# Mutating a minibinder against a Burkholderiales DUF924 protein

The target is a DUF924 domain-containing protein from Burkholderiales.

Target sequence: MTGGQRQFAYLPFDHAEDLAHQRTAGQLFQQLAADAPALAGLADWAQRHHDIVARFGRFPHRNAALGRPSTAEELAFLQTPGSGF

Starting binder sequence: HMSKKQLAKLLKAIGILVRNMMEPEGVDVKELEKFMEKVIELAKNGSEKELRESIEDLKKFLEEIIPKFPPEPQKKIRKVIKILENL

All structures and outcomes here come from computer prediction, with nothing measured at the bench.

## Glu23→Val and Glu33→Ala

Are Glu23→Val and Glu33→Ala likely to make the binder stickier? No, likely less sticky.

The binder's loop residue Glu23 forms a salt bridge with target Arg62, while its Glu33, on helix 2, lies near the like-charged target Asp14. The mutant cannot be placed reliably. Losing the bridge may outweigh any relief from repulsion, though the two effects are not separated.

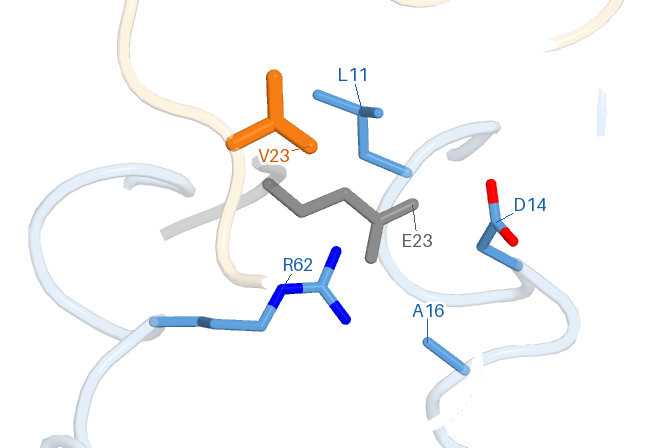
Glu23→Val is overlaid on the earlier pose, with the old side chain gray, the new one orange, and target Leu11, Asp14, Ala16 and Arg62 blue. The close-ups each come from a single predicted structure, whose polar contacts are dashed; the text goes by what most predictions agree on, which may be fewer bonds.

## Ile16→Trp

Does Ile16→Trp compromise predicted binding relative to the running best? Yes, it does.

On binder helix 1, Ile16 rests against target His21 and Ala25. With tryptophan, no convincing complex emerges, suggesting that its double ring is too bulky here.

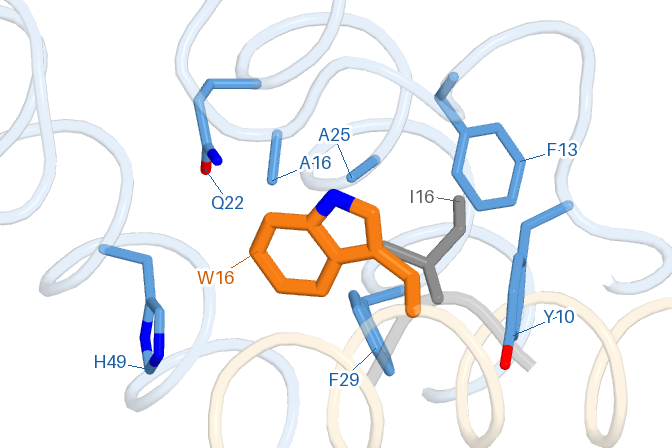
Ile16→Trp is shown with target Phe13, Gln22, Ala25 and Phe29.

## Asn20→Leu and Met21→Val

If we introduce Asn20→Leu and Met21→Val, does predicted binding go down? Yes, it drops.

Asn20, on binder helix 1, hydrogen-bonds to target Gln22 and His49, and binder Met21 leans on target Trp45. The mutant's placement is uncertain. Leucine's side chain cannot make those bonds and valine has less reach than methionine, so either could be responsible.

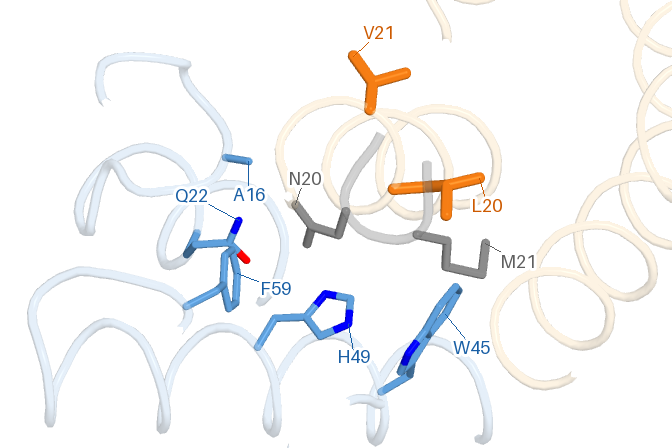
Asn20→Leu and Met21→Val are overlaid on the earlier pose beside target Gln22, Trp45, His49 and Phe59.

## Lys9→Trp and Ala13→Trp

Which way does predicted affinity move with Lys9→Trp and Ala13→Trp? It stays about level, and neither mutation is kept.

Both helix 1 residues originally touch target Leu28, with binder Ala13 also meeting target Phe29. In the mutant, Trp9 adds target His21, and Trp13 lies against target Gln22, Ala25, Phe29, Ala46 and His49. The binder shifts, however, and its Leu17 loses target Phe29 and Ala46. Gains and losses appear to cancel.

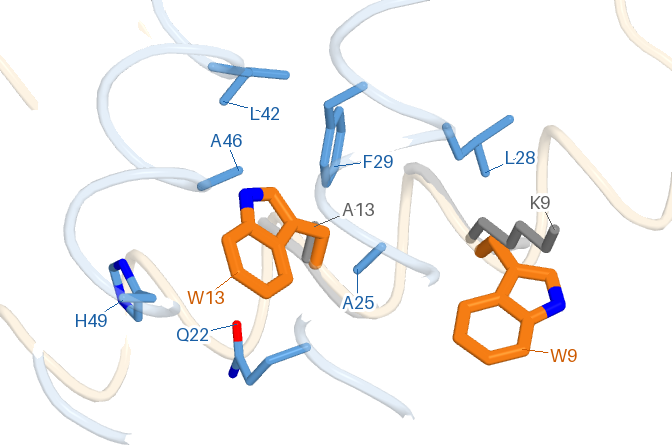
Lys9→Trp and Ala13→Trp appear near target Ala25, Leu28, Phe29 and His49, with the old binder overlaid on the new pose.

## Leu10→Tyr and Leu17→Ala

Is predicted binding increased, decreased or unchanged by Leu10→Tyr and Leu17→Ala? Decreased.

These helix 1 leucines cover a largely hydrophobic surface: Leu10 meets target Phe29, Leu32 and Leu39, and Leu17 nestles among target Phe29, Leu42, Trp45, Ala46 and His49. The mutant has no dependable binding position. Alanine probably leaves a cavity, while tyrosine may crowd its neighbors.

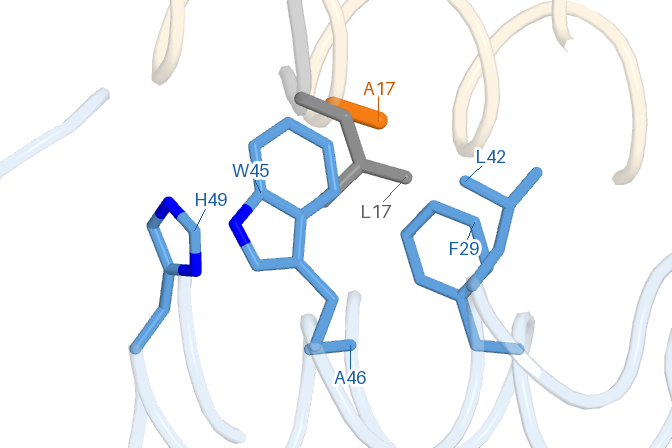
Leu17→Ala is shown among target Phe29, Leu42, Trp45, Ala46 and His49.

## Leu11→Phe

Is Leu11→Phe likely to make the binder stickier? Yes, likely stickier, and this mutant becomes the running best.

Neither side chain at this helix 1 position touches the target consistently, so contacts do not explain the gain. Phenylalanine might improve the binder's internal packing.

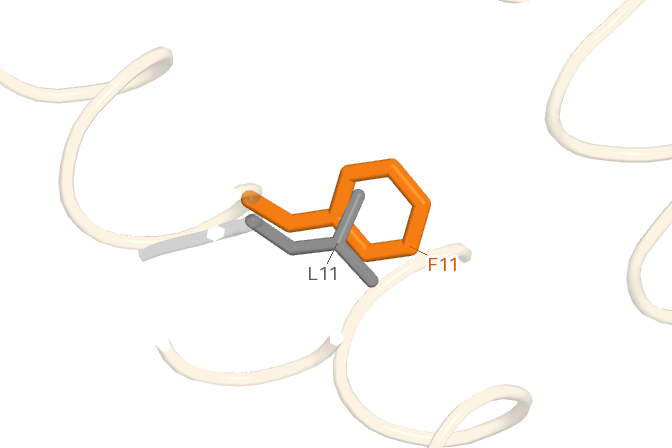
Leu11→Phe is shown with no target residue close enough to draw.

## Gly15→Glu and Arg19→Glu

Do Gly15→Glu and Arg19→Glu compromise predicted binding? Yes, severely.

On helix 1 of the running best, Gly15 has no lasting target contact and Arg19 only grazes target Phe13, Ala16 and Arg62. The mutant yields no trustworthy complex. Added negative charge might repel target Asp14, which pairs with binder Arg19 in the starting design, or glutamate may not fit where glycine sits.

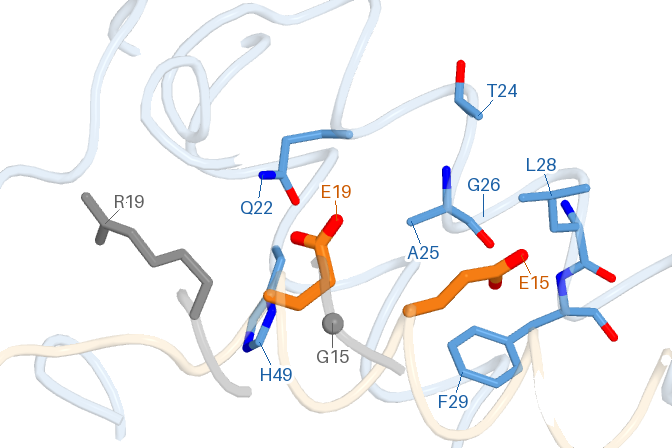
Gly15→Glu and Arg19→Glu are overlaid on the earlier pose with target Gln22, Ala25, Phe29 and His49.

## Glu33→Lys

If we introduce Glu33→Lys, does predicted binding go down? Yes, it drops sharply.

Binder Glu33 now lies against target Phe13, and with lysine the docking becomes uncertain. A positive charge looks attractive given the nearby target Asp14, so simple charge pairing does not explain the loss.

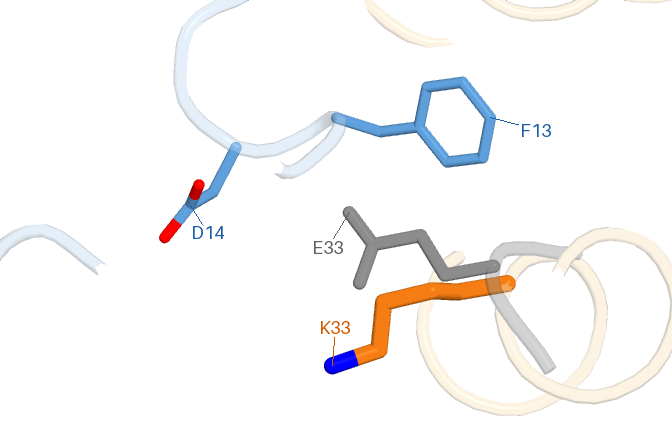
Glu33→Lys is overlaid on the earlier pose beside target Phe13 and Asp14.

## Lys76→Pro and Lys79→Glu

Which way does predicted affinity move with Lys76→Pro and Lys79→Glu? Strongly upward, and both join Phe11 in the running best.

On binder helix 4, Pro76 keeps the contact Lys76 makes with target Trp45. Binder Lys79 has no regular partner, whereas Glu79 rests on target Leu42 and hydrogen-bonds to target Trp45, whose ring NH suits a carboxylate.

Elsewhere, binder Ile14 gains target Phe29, binder Leu17 gains target His49, and binder Arg19 bonds to the backbone of target Phe13. Some contacts go, including binder Met21 with target Trp45. The new bond to the tryptophan plausibly helps, but neither mutation can be credited alone.

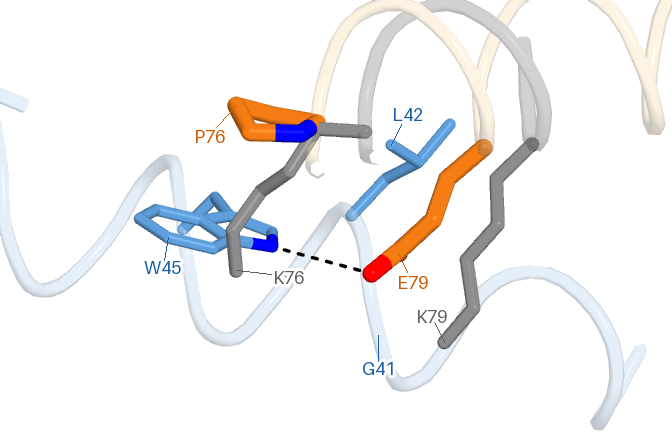
Lys76→Pro and Lys79→Glu are shown with target Gly41, Leu42 and Trp45.

## Met2→Leu and Glu37→Lys

Do Met2→Leu and Glu37→Lys leave predicted binding increased, decreased or unchanged? Greatly decreased.

Met2, in the binder's opening loop, touches target Leu32, while binder Glu37, on helix 2, makes no consistent target contact. The mutant cannot be positioned with confidence. Leucine's shorter reach or the charge reversal could each contribute.

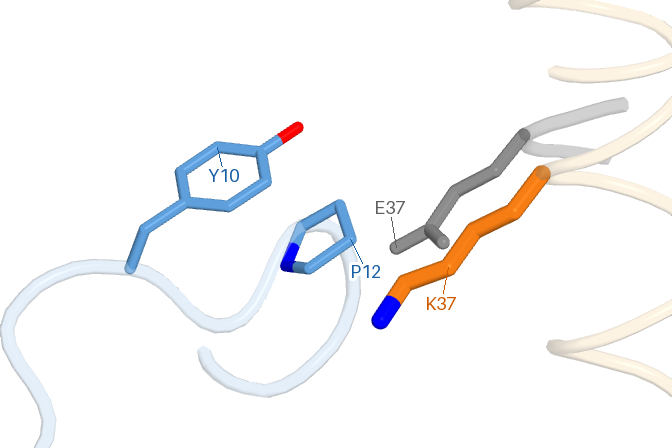
Glu37→Lys is overlaid on the earlier pose near target Tyr10 and Pro12.

## Ala13→Phe and Glu79→Trp

Are Ala13→Phe and Glu79→Trp likely to make the binder stickier? No, likely far less sticky.

Binder Ala13 sits against target Leu28 and Phe29, and binder Glu79 bonds to target Trp45. No reliable arrangement emerges for the mutant. Because an earlier mutant tolerates tryptophan at position 13, bulk there is an incomplete explanation, and losing the glutamate may matter more.

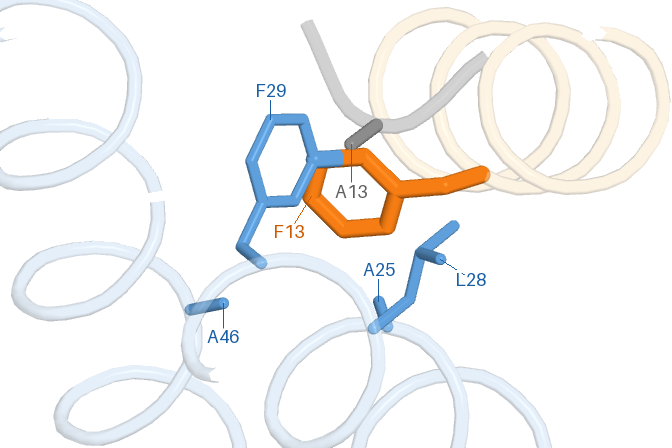
Ala13→Phe is shown with target Ala25, Leu28, Phe29 and Ala46.

## Met21→Ile and Pro24→Asn

Do Met21→Ile and Pro24→Asn compromise predicted binding? Yes, badly.

In the running best, Met21 contacts target Phe85, and the loop residue Pro24 contacts target Arg62 and Leu66. The mutant shifts, with Ile21 just brushing target Trp45 and Asn24 meeting target Phe59. Hydrogen bonds from binder Arg19 and Asn20 to target Phe13 and His49, respectively, disappear, suggesting that this stretch helps seat helix 1.

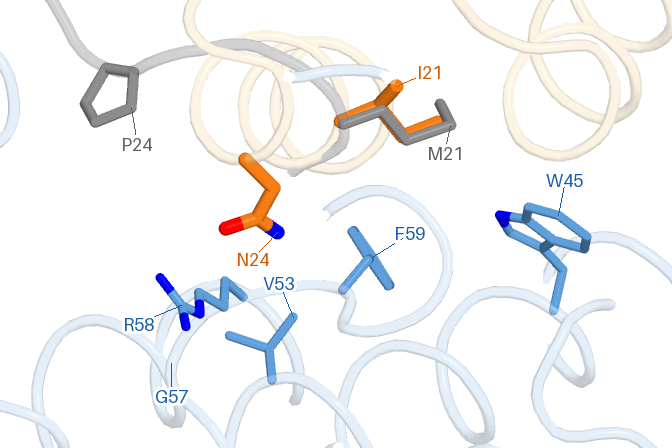
Met21→Ile and Pro24→Asn appear near target Trp45 and Phe59, with the old binder overlaid on the new pose.

## Glu33→Lys alongside Pro76 and Glu79

If we introduce Glu33→Lys into the present running best, does predicted binding go down? Yes, it falls steeply again.

Binder Glu33 still touches target Phe13, and the lysine mutant again lacks a credible docking. The repeat suggests that this contact or helix 2's negative charge matters in both backgrounds.

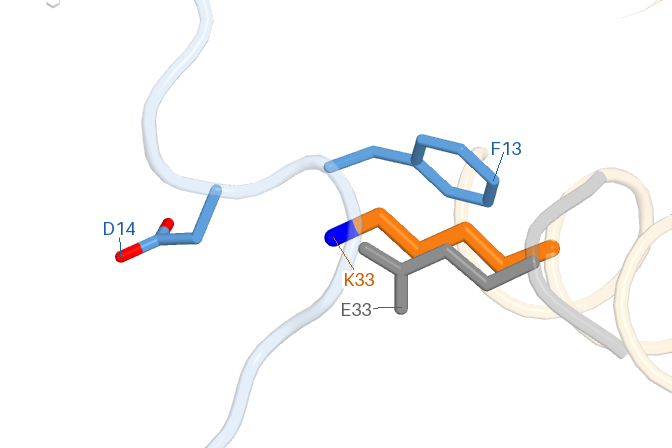
Glu33→Lys is superimposed on the earlier pose next to target Phe13 and Asp14.

## Pro24→Asn

Which way does predicted affinity move with Pro24→Asn alone? Downward.

The binder's loop trades target Arg62 and Leu66 for target Phe59, His61 and Phe85, and binder Glu72 gains target Trp45. Proline's rigid ring may hold a loop shape worth more than these new contacts. The milder loss here implies that Met21→Ile adds harm in the double mutant.

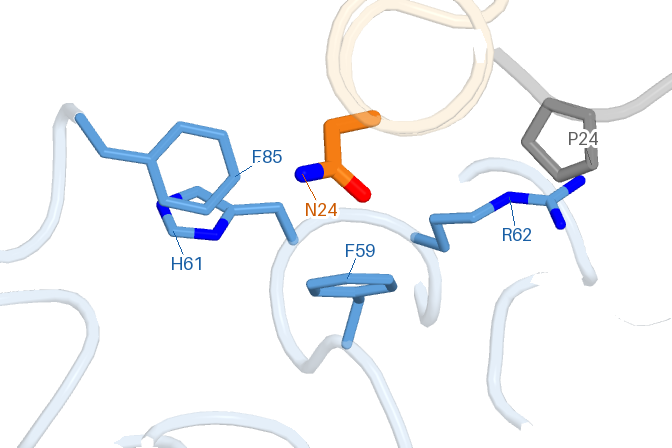
Pro24→Asn appears with target Phe59, His61, Arg62 and Phe85, with the old binder overlaid on the new pose.

## Glu37→Lys

Is predicted binding increased, decreased or unchanged by Glu37→Lys alone? Greatly decreased.

Binder Glu37 has no stable target partner, yet reversing its charge leaves the complex uncertain even without Met2→Leu. Contacts offer no explanation, though longer-range electrostatics or the binder's fold may be involved.

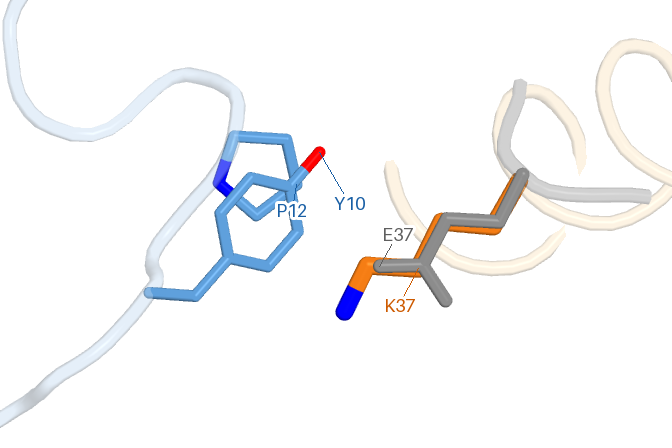
Glu37→Lys is superimposed on the earlier pose beside target Tyr10 and Pro12.

## Gln6→Ile and Val80→Met

Are Gln6→Ile and Val80→Met likely to make the binder stickier? No, likely much less sticky.

On binder helix 1, Gln6 rests on target Leu32, which Ile6 scarcely reaches. On helix 4, Met80 keeps valine's contact with target Leu42, but binder Glu79 loses its bond to target Trp45 and binder Ile83 leaves target Ala38. The longer methionine may nudge helix 4 aside, although its effect is not isolated.

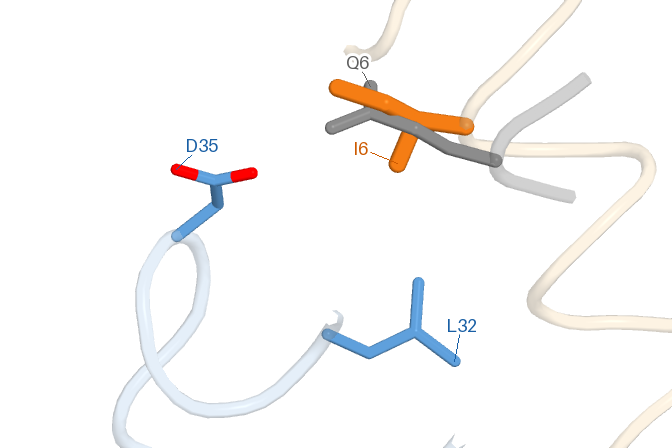
Gln6→Ile is shown with target Leu32 and Asp35.

## Lys12→Ile and Glu72→Gly

Do Lys12→Ile and Glu72→Gly compromise predicted binding? Yes, by a wide margin.

Binder Lys12, on helix 1, lies along target Leu28. Binder Glu72, on helix 4, bonds to the backbone of target Gly82 and touches target Phe85. The replacements keep only glancing contacts, and binder Leu17 and Asn20 lose their packing and hydrogen bond, respectively, with target His49. The longer originals may brace the interface from its edges.

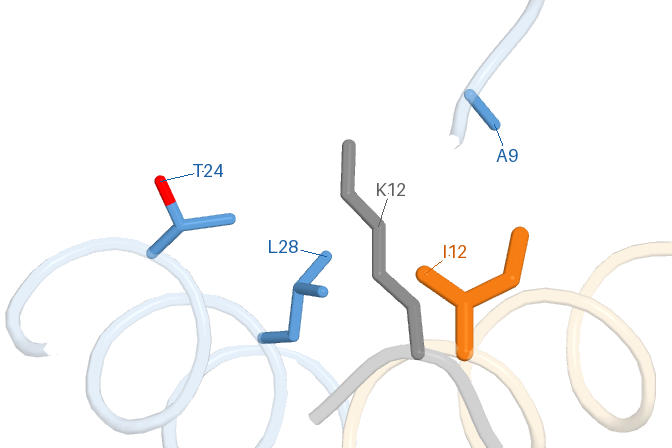
Lys12→Ile is shown with target Ala9, Thr24 and Leu28.

## Met21→Glu

If we introduce Met21→Glu, does predicted binding go down? Yes, it drops a long way.

Binder Met21 rests on target Phe85. Glutamate instead touches target Trp45, hydrogen-bonds to target His49 and forms a salt bridge with target Arg62. Meanwhile, binder Ile14, Leu17 and Arg19 lose their packing against target Phe29, His49 and Phe13, respectively. The new polar pairings apparently cannot repay that loss and the cost of drawing a charge out of water.

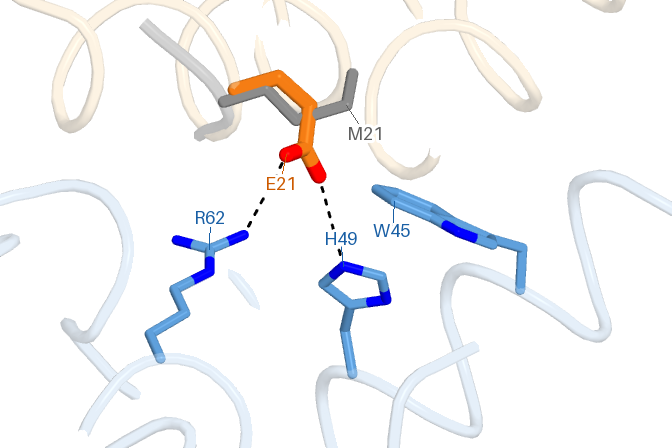
Met21→Glu appears with target Trp45, His49 and Arg62, with the old binder overlaid on the new pose.

## Leu11→Phe, Lys76→Pro and Lys79→Glu together

The best design overall carries these three mutations. Its interface is modelled with confidence, and it is predicted to bind far better than the start.

Final binder sequence: HMSKKQLAKLFKAIGILVRNMMEPEGVDVKELEKFMEKVIELAKNGSEKELRESIEDLKKFLEEIIPKFPPEPQKPIREVIKILENL

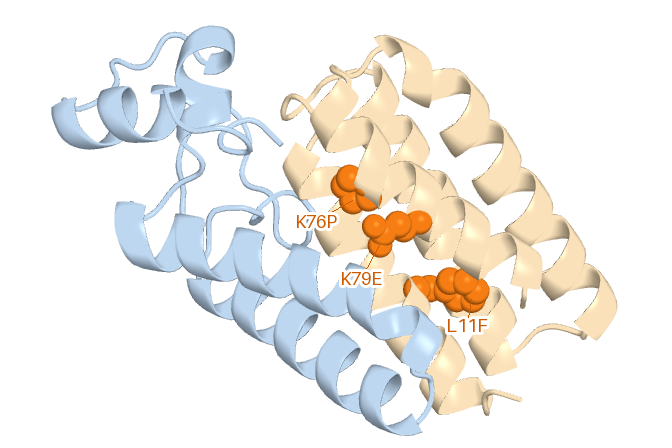
The whole complex shows the target in pale blue and the binder in pale orange, with binder Phe11, Pro76 and Glu79 as orange spheres.

## What this target wants from a binder

The predictions favor a hydrophobic face on helix 1, where binder Leu10, Ala13, Ile14, Ile16 and Leu17 cover the target surface around Ala25, Phe29, Leu32 and Leu42. Beside it, they favor hydrogen bonds from binder Asn20 to target Gln22 and His49, and from binder Arg19 to the backbone of target Phe13. The binder's flexible, nonpolar Met21 suits target Phe85, and its rigid Pro24 suits target Arg62 and Leu66.

On helix 4, the preferred pairing is binder Pro76 with Glu79 against target Trp45, while binder Glu72 reaches target Gly82 and Phe85. The binder's Phe11, Glu33 and Glu37 are also favored, for reasons the contacts leave unclear.

The predictions argue against lysine at binder positions 33 and 37, tryptophan at 16, glutamate at 21 and asparagine at 24. They also discourage adding contacts at the expense of the packing around binder Leu17.